The target was the bacterial ribonuclease VapC, or possibly one domain of it.

Target sequence: MPDKVLVDTSVWIEFFRKKDSSVSQKLREYLKLNQACYTGPIAIELYQGAKTNKEIEVIDHLLQTIHYVEITRTHYQHAGEVSHHAARSGKIFSIVDLILAVLAHDEQLRLFSLDVHFKEISQFCPLQLETP

Starting binder, a 74-residue minibinder: NLVPPTPANRRLFDEYMANLRDEPKFHAAVILFDAKGDSERLRAVLEAGERALGPKNPDLRREIRRQLRELDAQ

In silico complex, binder last:
Amino acid sequence: MPDKVLVDTSVWIEFFRKKDSSVSQKLREYLKLNQACYTGPIAIELYQGAKTNKEIEVIDHLLQTIHYVEITRTHYQHAGEVSHHAARSGKIFSIVDLILAVLAHDEQLRLFSLDVHFKEISQFCPLQLETP
Amino acid sequence: NLVPPTPANRRLFDEYMANLRDEPKFHAAVILFDAKGDSERLRAVLEAGERALGPKNPDLRREIRRQLRELDAQ
């Protein structure tokens, strides 16, 4: 069973908004066990969603406490290949979702997201999806 | 290709406690130790933050005191 969990933006937003939700409680457990990780596109979306520069600084300090996963050239190539095959089946996914899926697959990470599209992406790039 | 983790909780705690006049670091420390369920460190951060930041920020002081009361109720 993979030890690390790639936590996408949707889960982080829920964590900041609703302390008592089952989603937030599950992320808290991953943070307690040092299993949560993030990557660049997730950080960008979190910074973009911040209301003030002080909130950006808070988010950045928090992200410095968890594992960062780097996206490589090979990940981008693989995401392009997955996107190409999905398009031939009539499925179009966002670039961010594709790269997160491929990163989780190639780096053997679990993926924790509220975005239902990852179930569809899993048909083209197998994923270990965490449930709320 | 995972980036190594940042310093352990103990080291992070010491770093935050040294810099609590920095309001963003105070808030990040509260979020971190609350999320990890570390009530002792969370209480210490809240108490030190009240002393360092509270006199100049009445709204923040009220929020800190609210959180301390919640911890005491546990």
């Amino acid at each position: 069973m993979p030890d690390k969990v790639l936590v996408d933006t949707s889960v982080w937003i829920e964590f900041f908004r609703k302390k008592d939700s089952s989603v937030s409680q599950k992320l808290r457990e991953y943070l307690k066990l040092n299993q949560a990780c993030y990557t660049g596109p997730i950080a960008i979306e979190l910074y973009q969603g911040a209301k003030t520069n002080k909130e950006i600084e808070v988010i950045d300090h928090l992200l410095q406490t968890i594992h960062y996963v780097e996206i490589t050239r090979t990940h981008y190539q693989h995401a392009g290949e997955v996107s190409h095959h999905a398009a031939r089946s009539g499925k179009i996914f966002s670039i961010v979702d594709l790269i997160l899926a491929v990163l989780a697959h190639d780096e053997q990470l679990r993926l924790f997201s509220l975005d239902v599209h990852f179930k569809e992406i899993s048909q083209f790039c197998p994923l270990q999806l965490e449930t709320p | 290709n995972l980036v190594p983790p940042t310093p352990a909780n103990r080291r992070l705690f010491d770093e935050y406690m040294a810099n609590l006049r920095d309001e963003p670091k105070f808030h990040a420390a509260v979020i971190l130790f609350d999320a990890k369920g570390d009530s002792e460190r969370l209480r210490a951060v809240l108490e030190a933050g009240e002393r360092a930041l509270g006199p100049k920020n009445p709204d923040l002081r009220r929020e800190i005191r609210r959180q301390l009361r919640e911890l005491d109720a546990q």

The site was mostly helical. It took in the target's Phe15, the region from Arg28 to loop residue Asn34, and a stretch from Lys54 to Thr65. The binder met it with its second helix and parts of its first helix and N-terminal loop. All structures and binding outcomes here were computed, and none was measured. Each variant was built on the incumbent, the best design up to that point, and compared with it.

## Variant 1: position 36

This variant had glutamate in place of Lys36, in the binder's second helix. The lysine had hydrogen-bonded to the target's Leu31 backbone and Asn34, and rested against its Lys32. In the variant, the predicted interaction was greatly weakened, and no reliable bound arrangement emerged. A carboxylate cannot donate a hydrogen bond to a backbone carbonyl, which may explain the loss.

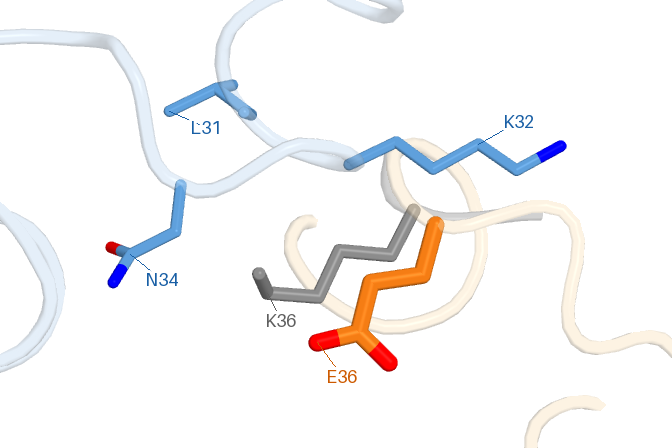
Glutamate in place of Lys36 near the target's Leu31, Lys32 and Asn34, with the old side chain gray, the new one orange and target residues blue. The close-ups each come from a single predicted structure, whose polar contacts are dashed; a bond that most other predictions lack is treated as absent in the text.

## Variant 2: position 23

Aspartate went in place of Glu23, a second-helix residue that had formed a salt bridge with the target's Lys54. The replacement was predicted to weaken binding sharply, and the binder found no convincing placement. Aspartate kept the charge but was one methylene shorter, so reach probably mattered.

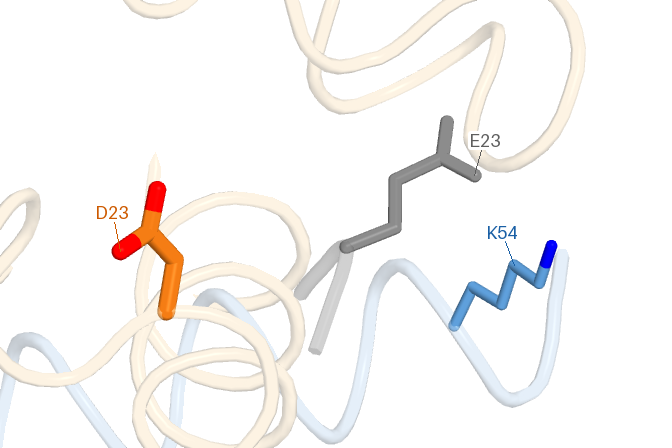
Aspartate in place of Glu23, superimposed near the target's Lys54.

## Variant 3: positions 31 and 35

Valine went in place of both Ile31 and Ala35 in the second helix. Both had lain against the target's Phe15, and the isoleucine also against its Leu62. The modelling marked this as probably a much worse binder, with no dependable complex. Shortening one side chain and enlarging the other may have spoiled a close hydrophobic fit, though their effects could not be separated.

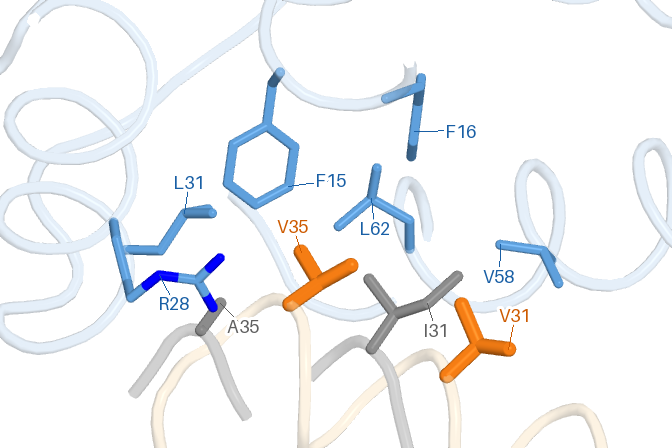
Valines in place of Ile31 and Ala35, with target residues including Phe15 and Leu62.

## Variant 4: position 4

Aspartate went in place of Pro4, which had only grazed the target's His67 from the N-terminal loop. After the replacement, predicted affinity was higher, and the variant became the incumbent.

Asp4 made no lasting contact. The binder shifted, and its Leu2, Val3 and Pro5 lost their packing on the target's Val69, Tyr68 and His67, respectively. The contacts did not explain the gain, but that loop packing appeared dispensable.

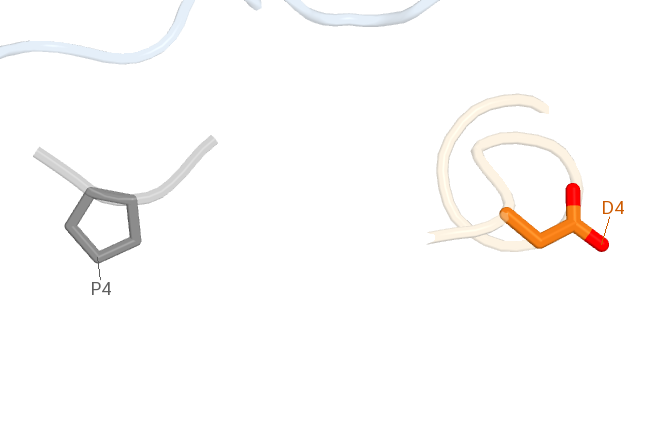
Aspartate in place of Pro4 in superimposed designs, with no target residue near enough to draw.

## Variant 5: position 27

Glutamate went in place of His27, which had leaned on the target's Val58 from the second helix. Given this replacement, expected binding was greatly diminished, and the docking became uncertain. Nothing in the contacts established why glutamate fared badly in this background.

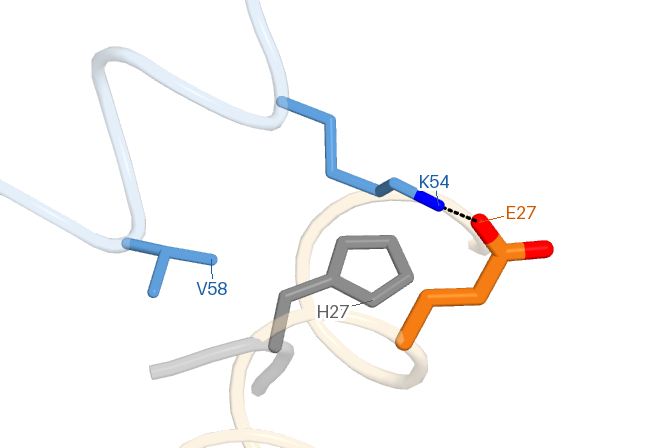
Glutamate in place of His27 near the target's Lys54 and Val58.

## Variant 6: positions 16 and 24

This variant had aspartate in place of Tyr16 and alanine in place of Pro24. In the incumbent, the first-helix tyrosine had hydrogen-bonded to the target's His61 backbone and touched its Thr65, while the second-helix proline had met its Glu57. The modelled interaction was weakened.

Asp16 held no stable contact, whereas Ala24 touched the target's Glu57 and Val58. As the binder shifted, its Leu12 left the target's Thr65, and its Lys36 traded the hydrogen bond to the target's Leu31 for simple packing. These losses may have outweighed the gains, but neither replacement was tested alone.

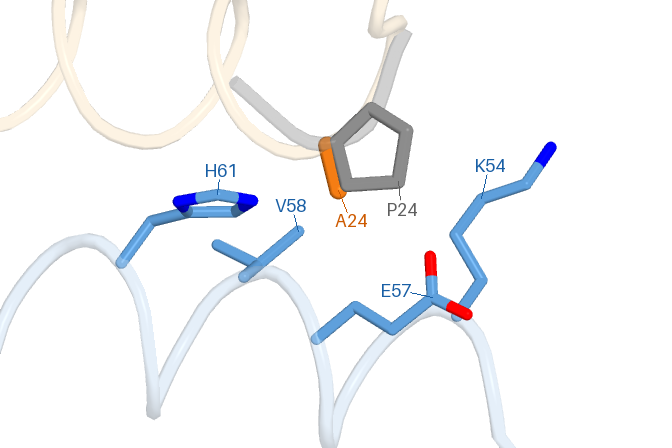
Alanine in place of Pro24 near the target's Lys54, Glu57, Val58 and His61.

## Variant 7: position 28

Leucine went in place of Ala28, which had sat against the target's His61 and Leu62 from the middle of the second helix. The computation predicted much weaker binding and gave no trustworthy complex. The helix probably lay too close to the target here to admit a larger side chain.

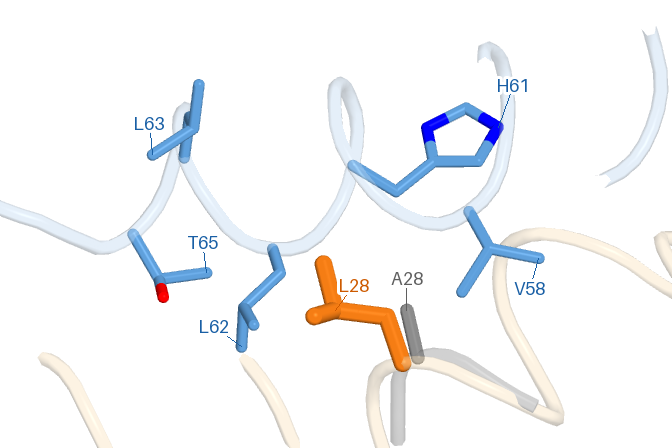
Leucine in place of Ala28, superimposed near the target's Val58, His61, Leu62 and Thr65.

## Variant 8: position 34

Serine went in place of Asp34. This second-helix aspartate had formed salt bridges with the target's Lys19 and Arg28, and its backbone had hydrogen-bonded to that arginine. The prediction pointed to a far worse binder with no settled position. Neutral serine presumably could not stand in for an acid facing this basic patch.

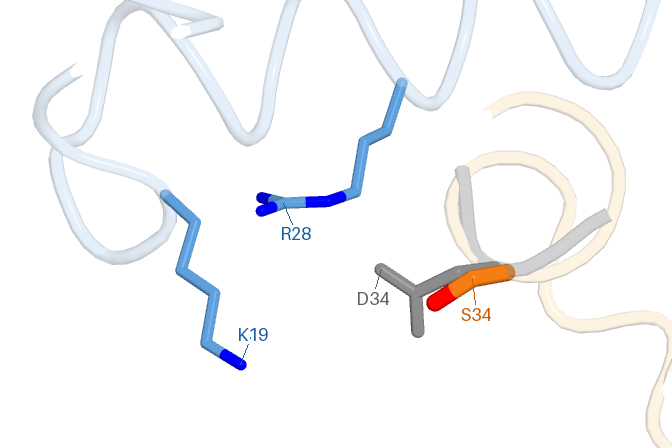
Serine in place of Asp34 near the target's Lys19 and Arg28.

## Variant 9: positions 32 and 36

The second helix received lysine in place of Leu32 and arginine in place of Lys36. The leucine had touched the target's Thr65, and Lys36 had engaged its Leu31 backbone, Lys32 and Asn34. After these replacements, computed affinity was far lower, and no binding mode stood out. A charge at a hydrophobic position or a bulkier group at position 36 could have been responsible.

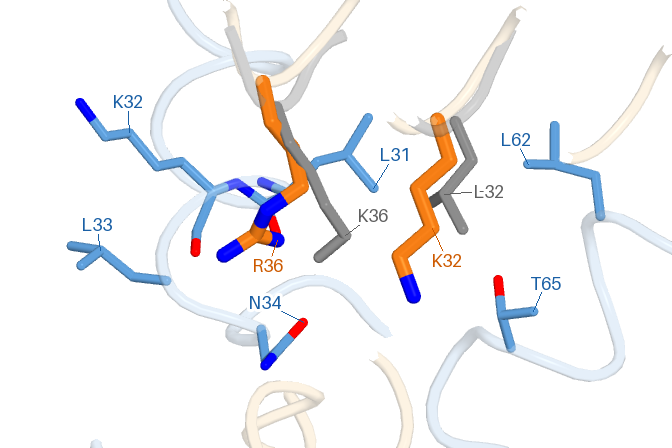
Lysine in place of Leu32 and arginine in place of Lys36, superimposed near the target's Leu31, Lys32, Asn34 and Thr65.

## Variant 10: position 23

Asparagine went in place of Glu23, the salt-bridge partner of the target's Lys54. The model expected greatly diminished binding and could not place the binder reliably. Asparagine lacked the charge and, like aspartate, was short. Together, the variants suggested that glutamate's length was needed.

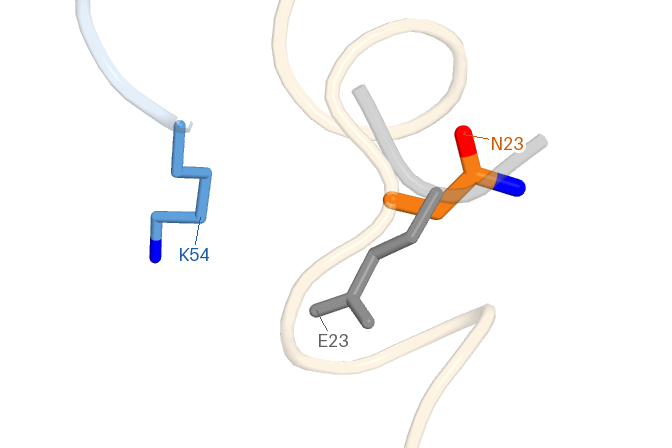
Asparagine in place of Glu23 near the target's Lys54.

## Variant 11: positions 9 and 27

This variant had glutamine in place of Asn9 and glutamate in place of His27. The first-helix asparagine had just brushed the target's Lys32 and Asn34, and the histidine had rested on its Val58. The predicted interaction was greatly strengthened, and the variant became the incumbent, keeping Asp4.

Gln9 hydrogen-bonded to the target's Asn34 and Thr65 backbone, and also packed on that threonine. Glu27 kept the Val58 contact and added a salt bridge to the target's Lys54. The binder's Thr6 came to touch the target's Asn34, its Tyr16 lost its contacts, and its Asp22 no longer lay close to the like-charged Glu57 of the target.

Glu27 alone had fared badly in variant 5, so glutamine made the difference between those variants, probably by reaching partners that asparagine could not. Whether Glu27 helped once Gln9 was present remained untested.

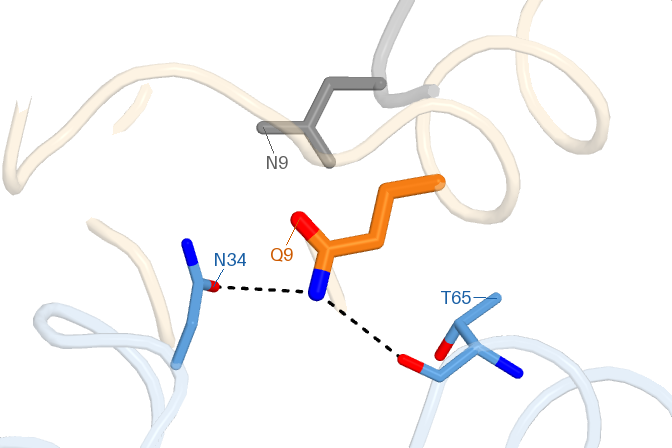
Glutamine in place of Asn9 in superimposed designs, near the target's Asn34 and Thr65.

## Variant 12: positions 6 and 12

Lysine went in place of loop residue Thr6, and histidine in place of first-helix Leu12. They had touched the target's Asn34 and Thr65, respectively. The pair was predicted to weaken binding severely.

Neither new side chain kept hold of the target, and the binder moved. Its Asp34 gained a salt bridge to the target's Lys19 and its Ala35 met the target's Arg28, but Gln9 lost its hydrogen bonds and packing. One or both original residues may have helped to position that glutamine.

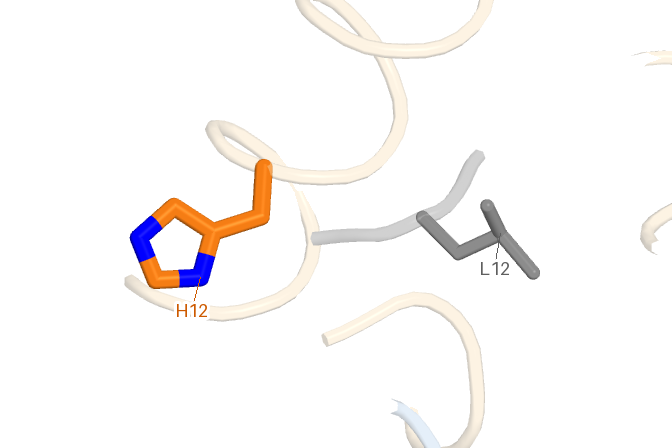
Histidine in place of Leu12 in superimposed designs, with no target residue near enough to draw.

## Variant 13: positions 9 and 63

Asparagine went in place of Gln9, which had linked the target's Asn34 and Thr65. Valine went in place of Glu63, a fourth-helix residue with no regular target contact. The model marked this as probably a much poorer binder, lacking a credible complex. The result echoed variant 5, which also paired Asn9 with Glu27, although the valine may have contributed.

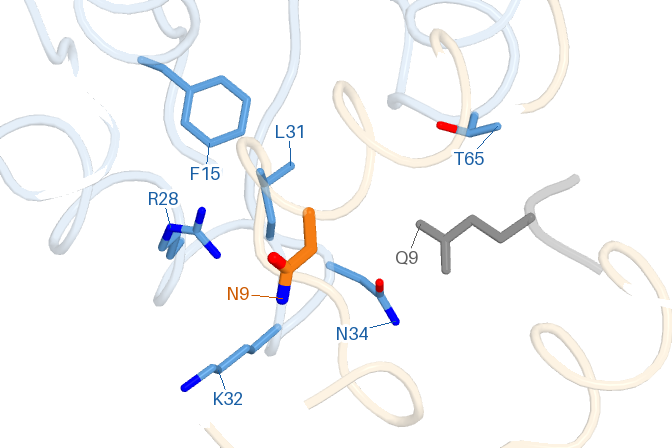
Asparagine in place of Gln9, superimposed near target residues including Asn34 and Thr65.

## Variant 14: positions 3 and 36

This variant had threonine in place of Val3 and asparagine in place of Lys36. The loop valine had skimmed the target's Lys32, and the binder's lysine had hydrogen-bonded to the target's Leu31 backbone and Asn34. After the replacements, predicted affinity was lower.

Thr3 gained a hydrogen bond to the target's Asn34, but Asn36 only brushed its Leu31 and Lys32, and Gln9 lost its bond to the target's Thr65 backbone. Asparagine was plausibly too short to do the lysine's job, though it was not tested alone.

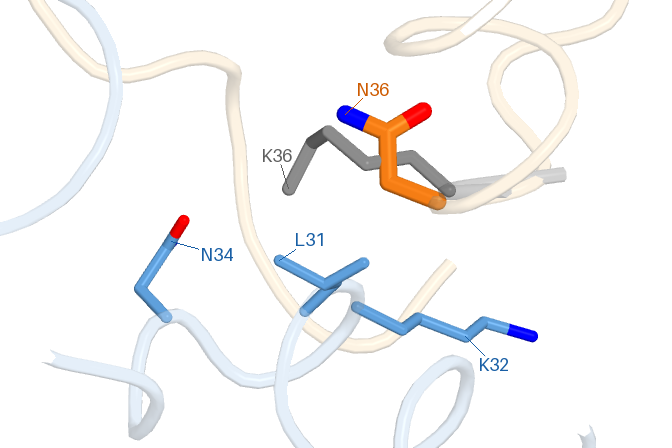
Asparagine in place of Lys36 near the target's Leu31, Lys32 and Asn34.

## Variant 15: position 2

Lysine went in place of Leu2, a loop residue with no persistent contact in the incumbent. Expected binding was essentially unaltered, and the incumbent stayed. Lys2 grazed the target's Lys32, and the binder's Ala35 picked up the target's Leu31. The position seemed too peripheral to matter much.

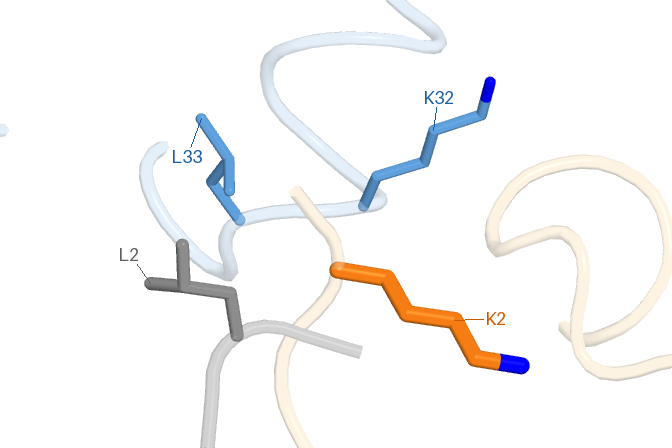
Lysine in place of Leu2 near the target's Lys32 and Leu33.

## Variant 16: position 25

Serine went in place of Lys25, which had lain against the target's His61 from the second helix. In this variant, the computed interaction was greatly weakened.

Ser25 still touched His61 and even hydrogen-bonded to it, and the binder's Ala35 met the target's Leu31. However, Gln9 lost its bond to the target's Thr65 backbone, and the binder's Asp22 again approached the target's Glu57. The lysine's positive charge may have been offsetting repulsion between those acids.

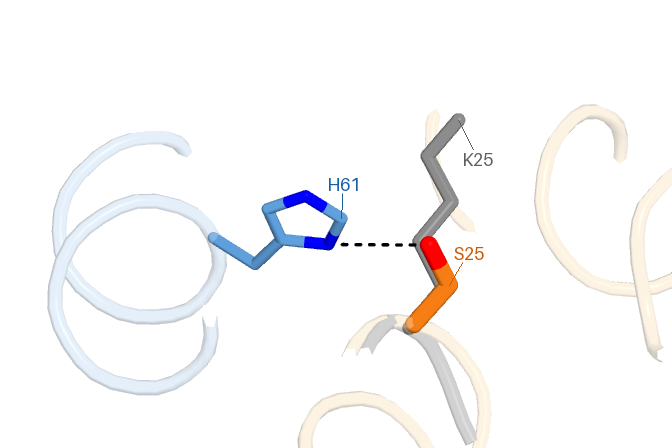
Serine in place of Lys25 near the target's His61.

## Variant 17: positions 35 and 36

Phenylalanine went in place of Ala35, and tryptophan in place of Lys36. The alanine had touched the target's Phe15, and the lysine had bonded to its Leu31 backbone and Asn34. The pair was predicted to weaken binding drastically, leaving no well-defined complex. Crowding and lost hydrogen bonds were both plausible causes.

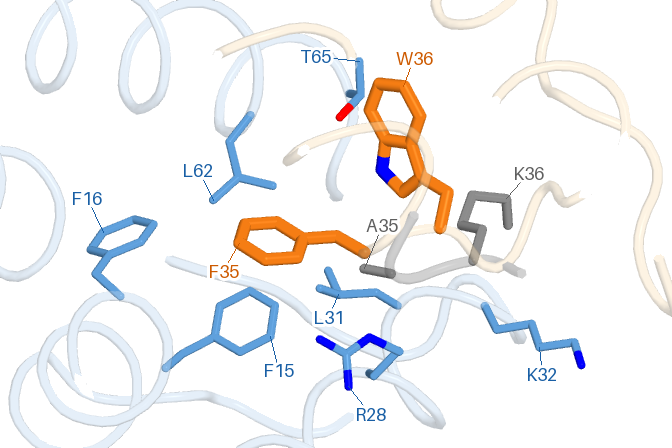
Phenylalanine in place of Ala35 and tryptophan in place of Lys36, with target residues including Phe15, Leu31 and Lys32.

## The design and its site

The best design was variant 11, with aspartate in place of Pro4, glutamine in place of Asn9 and glutamate in place of His27. It was predicted to bind far better than the start, through a well-defined interface.

Final sequence: NLVDPTPAQRRLFDEYMANLRDEPKFEAAVILFDAKGDSERLRAVLEAGERALGPKNPDLRREIRRQLRELDAQ

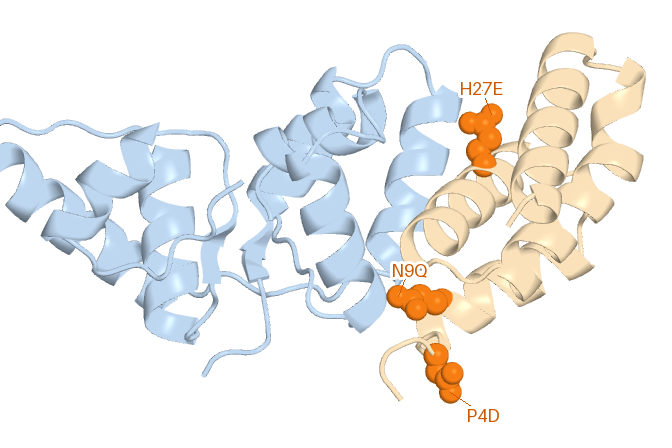
The whole final complex, with the target pale blue, the binder pale orange and side chains that differ from the start as orange spheres.

The predictions favored a closely fitted second helix. Binder position 28 needed to stay small against the target's His61. Ile31, Leu32 and Ala35 covered the target's Phe15, Leu62 and Thr65, and were best left alone, although they were changed only in paired replacements.

Around this core, the predictions favored polar side chains of the right length and charge. These were glutamate at binder position 23 for the target's Lys54, aspartate at 34 for its Arg28, lysine at 25 beside its His61, and lysine at 36 for its Leu31 backbone and Asn34. Glutamine at 9, probably supported by the binder's Thr6 or Leu12, joined the target's Asn34 and Thr65. Glutamate at 27 fared well only alongside that glutamine, while positions 2 and 4 accepted charged residues.

The predictions argued against shortening the long polar side chains, removing or reversing the charges at these positions, and adding bulk at the alanines. A new hydrogen bond did not make up for disturbing the existing network.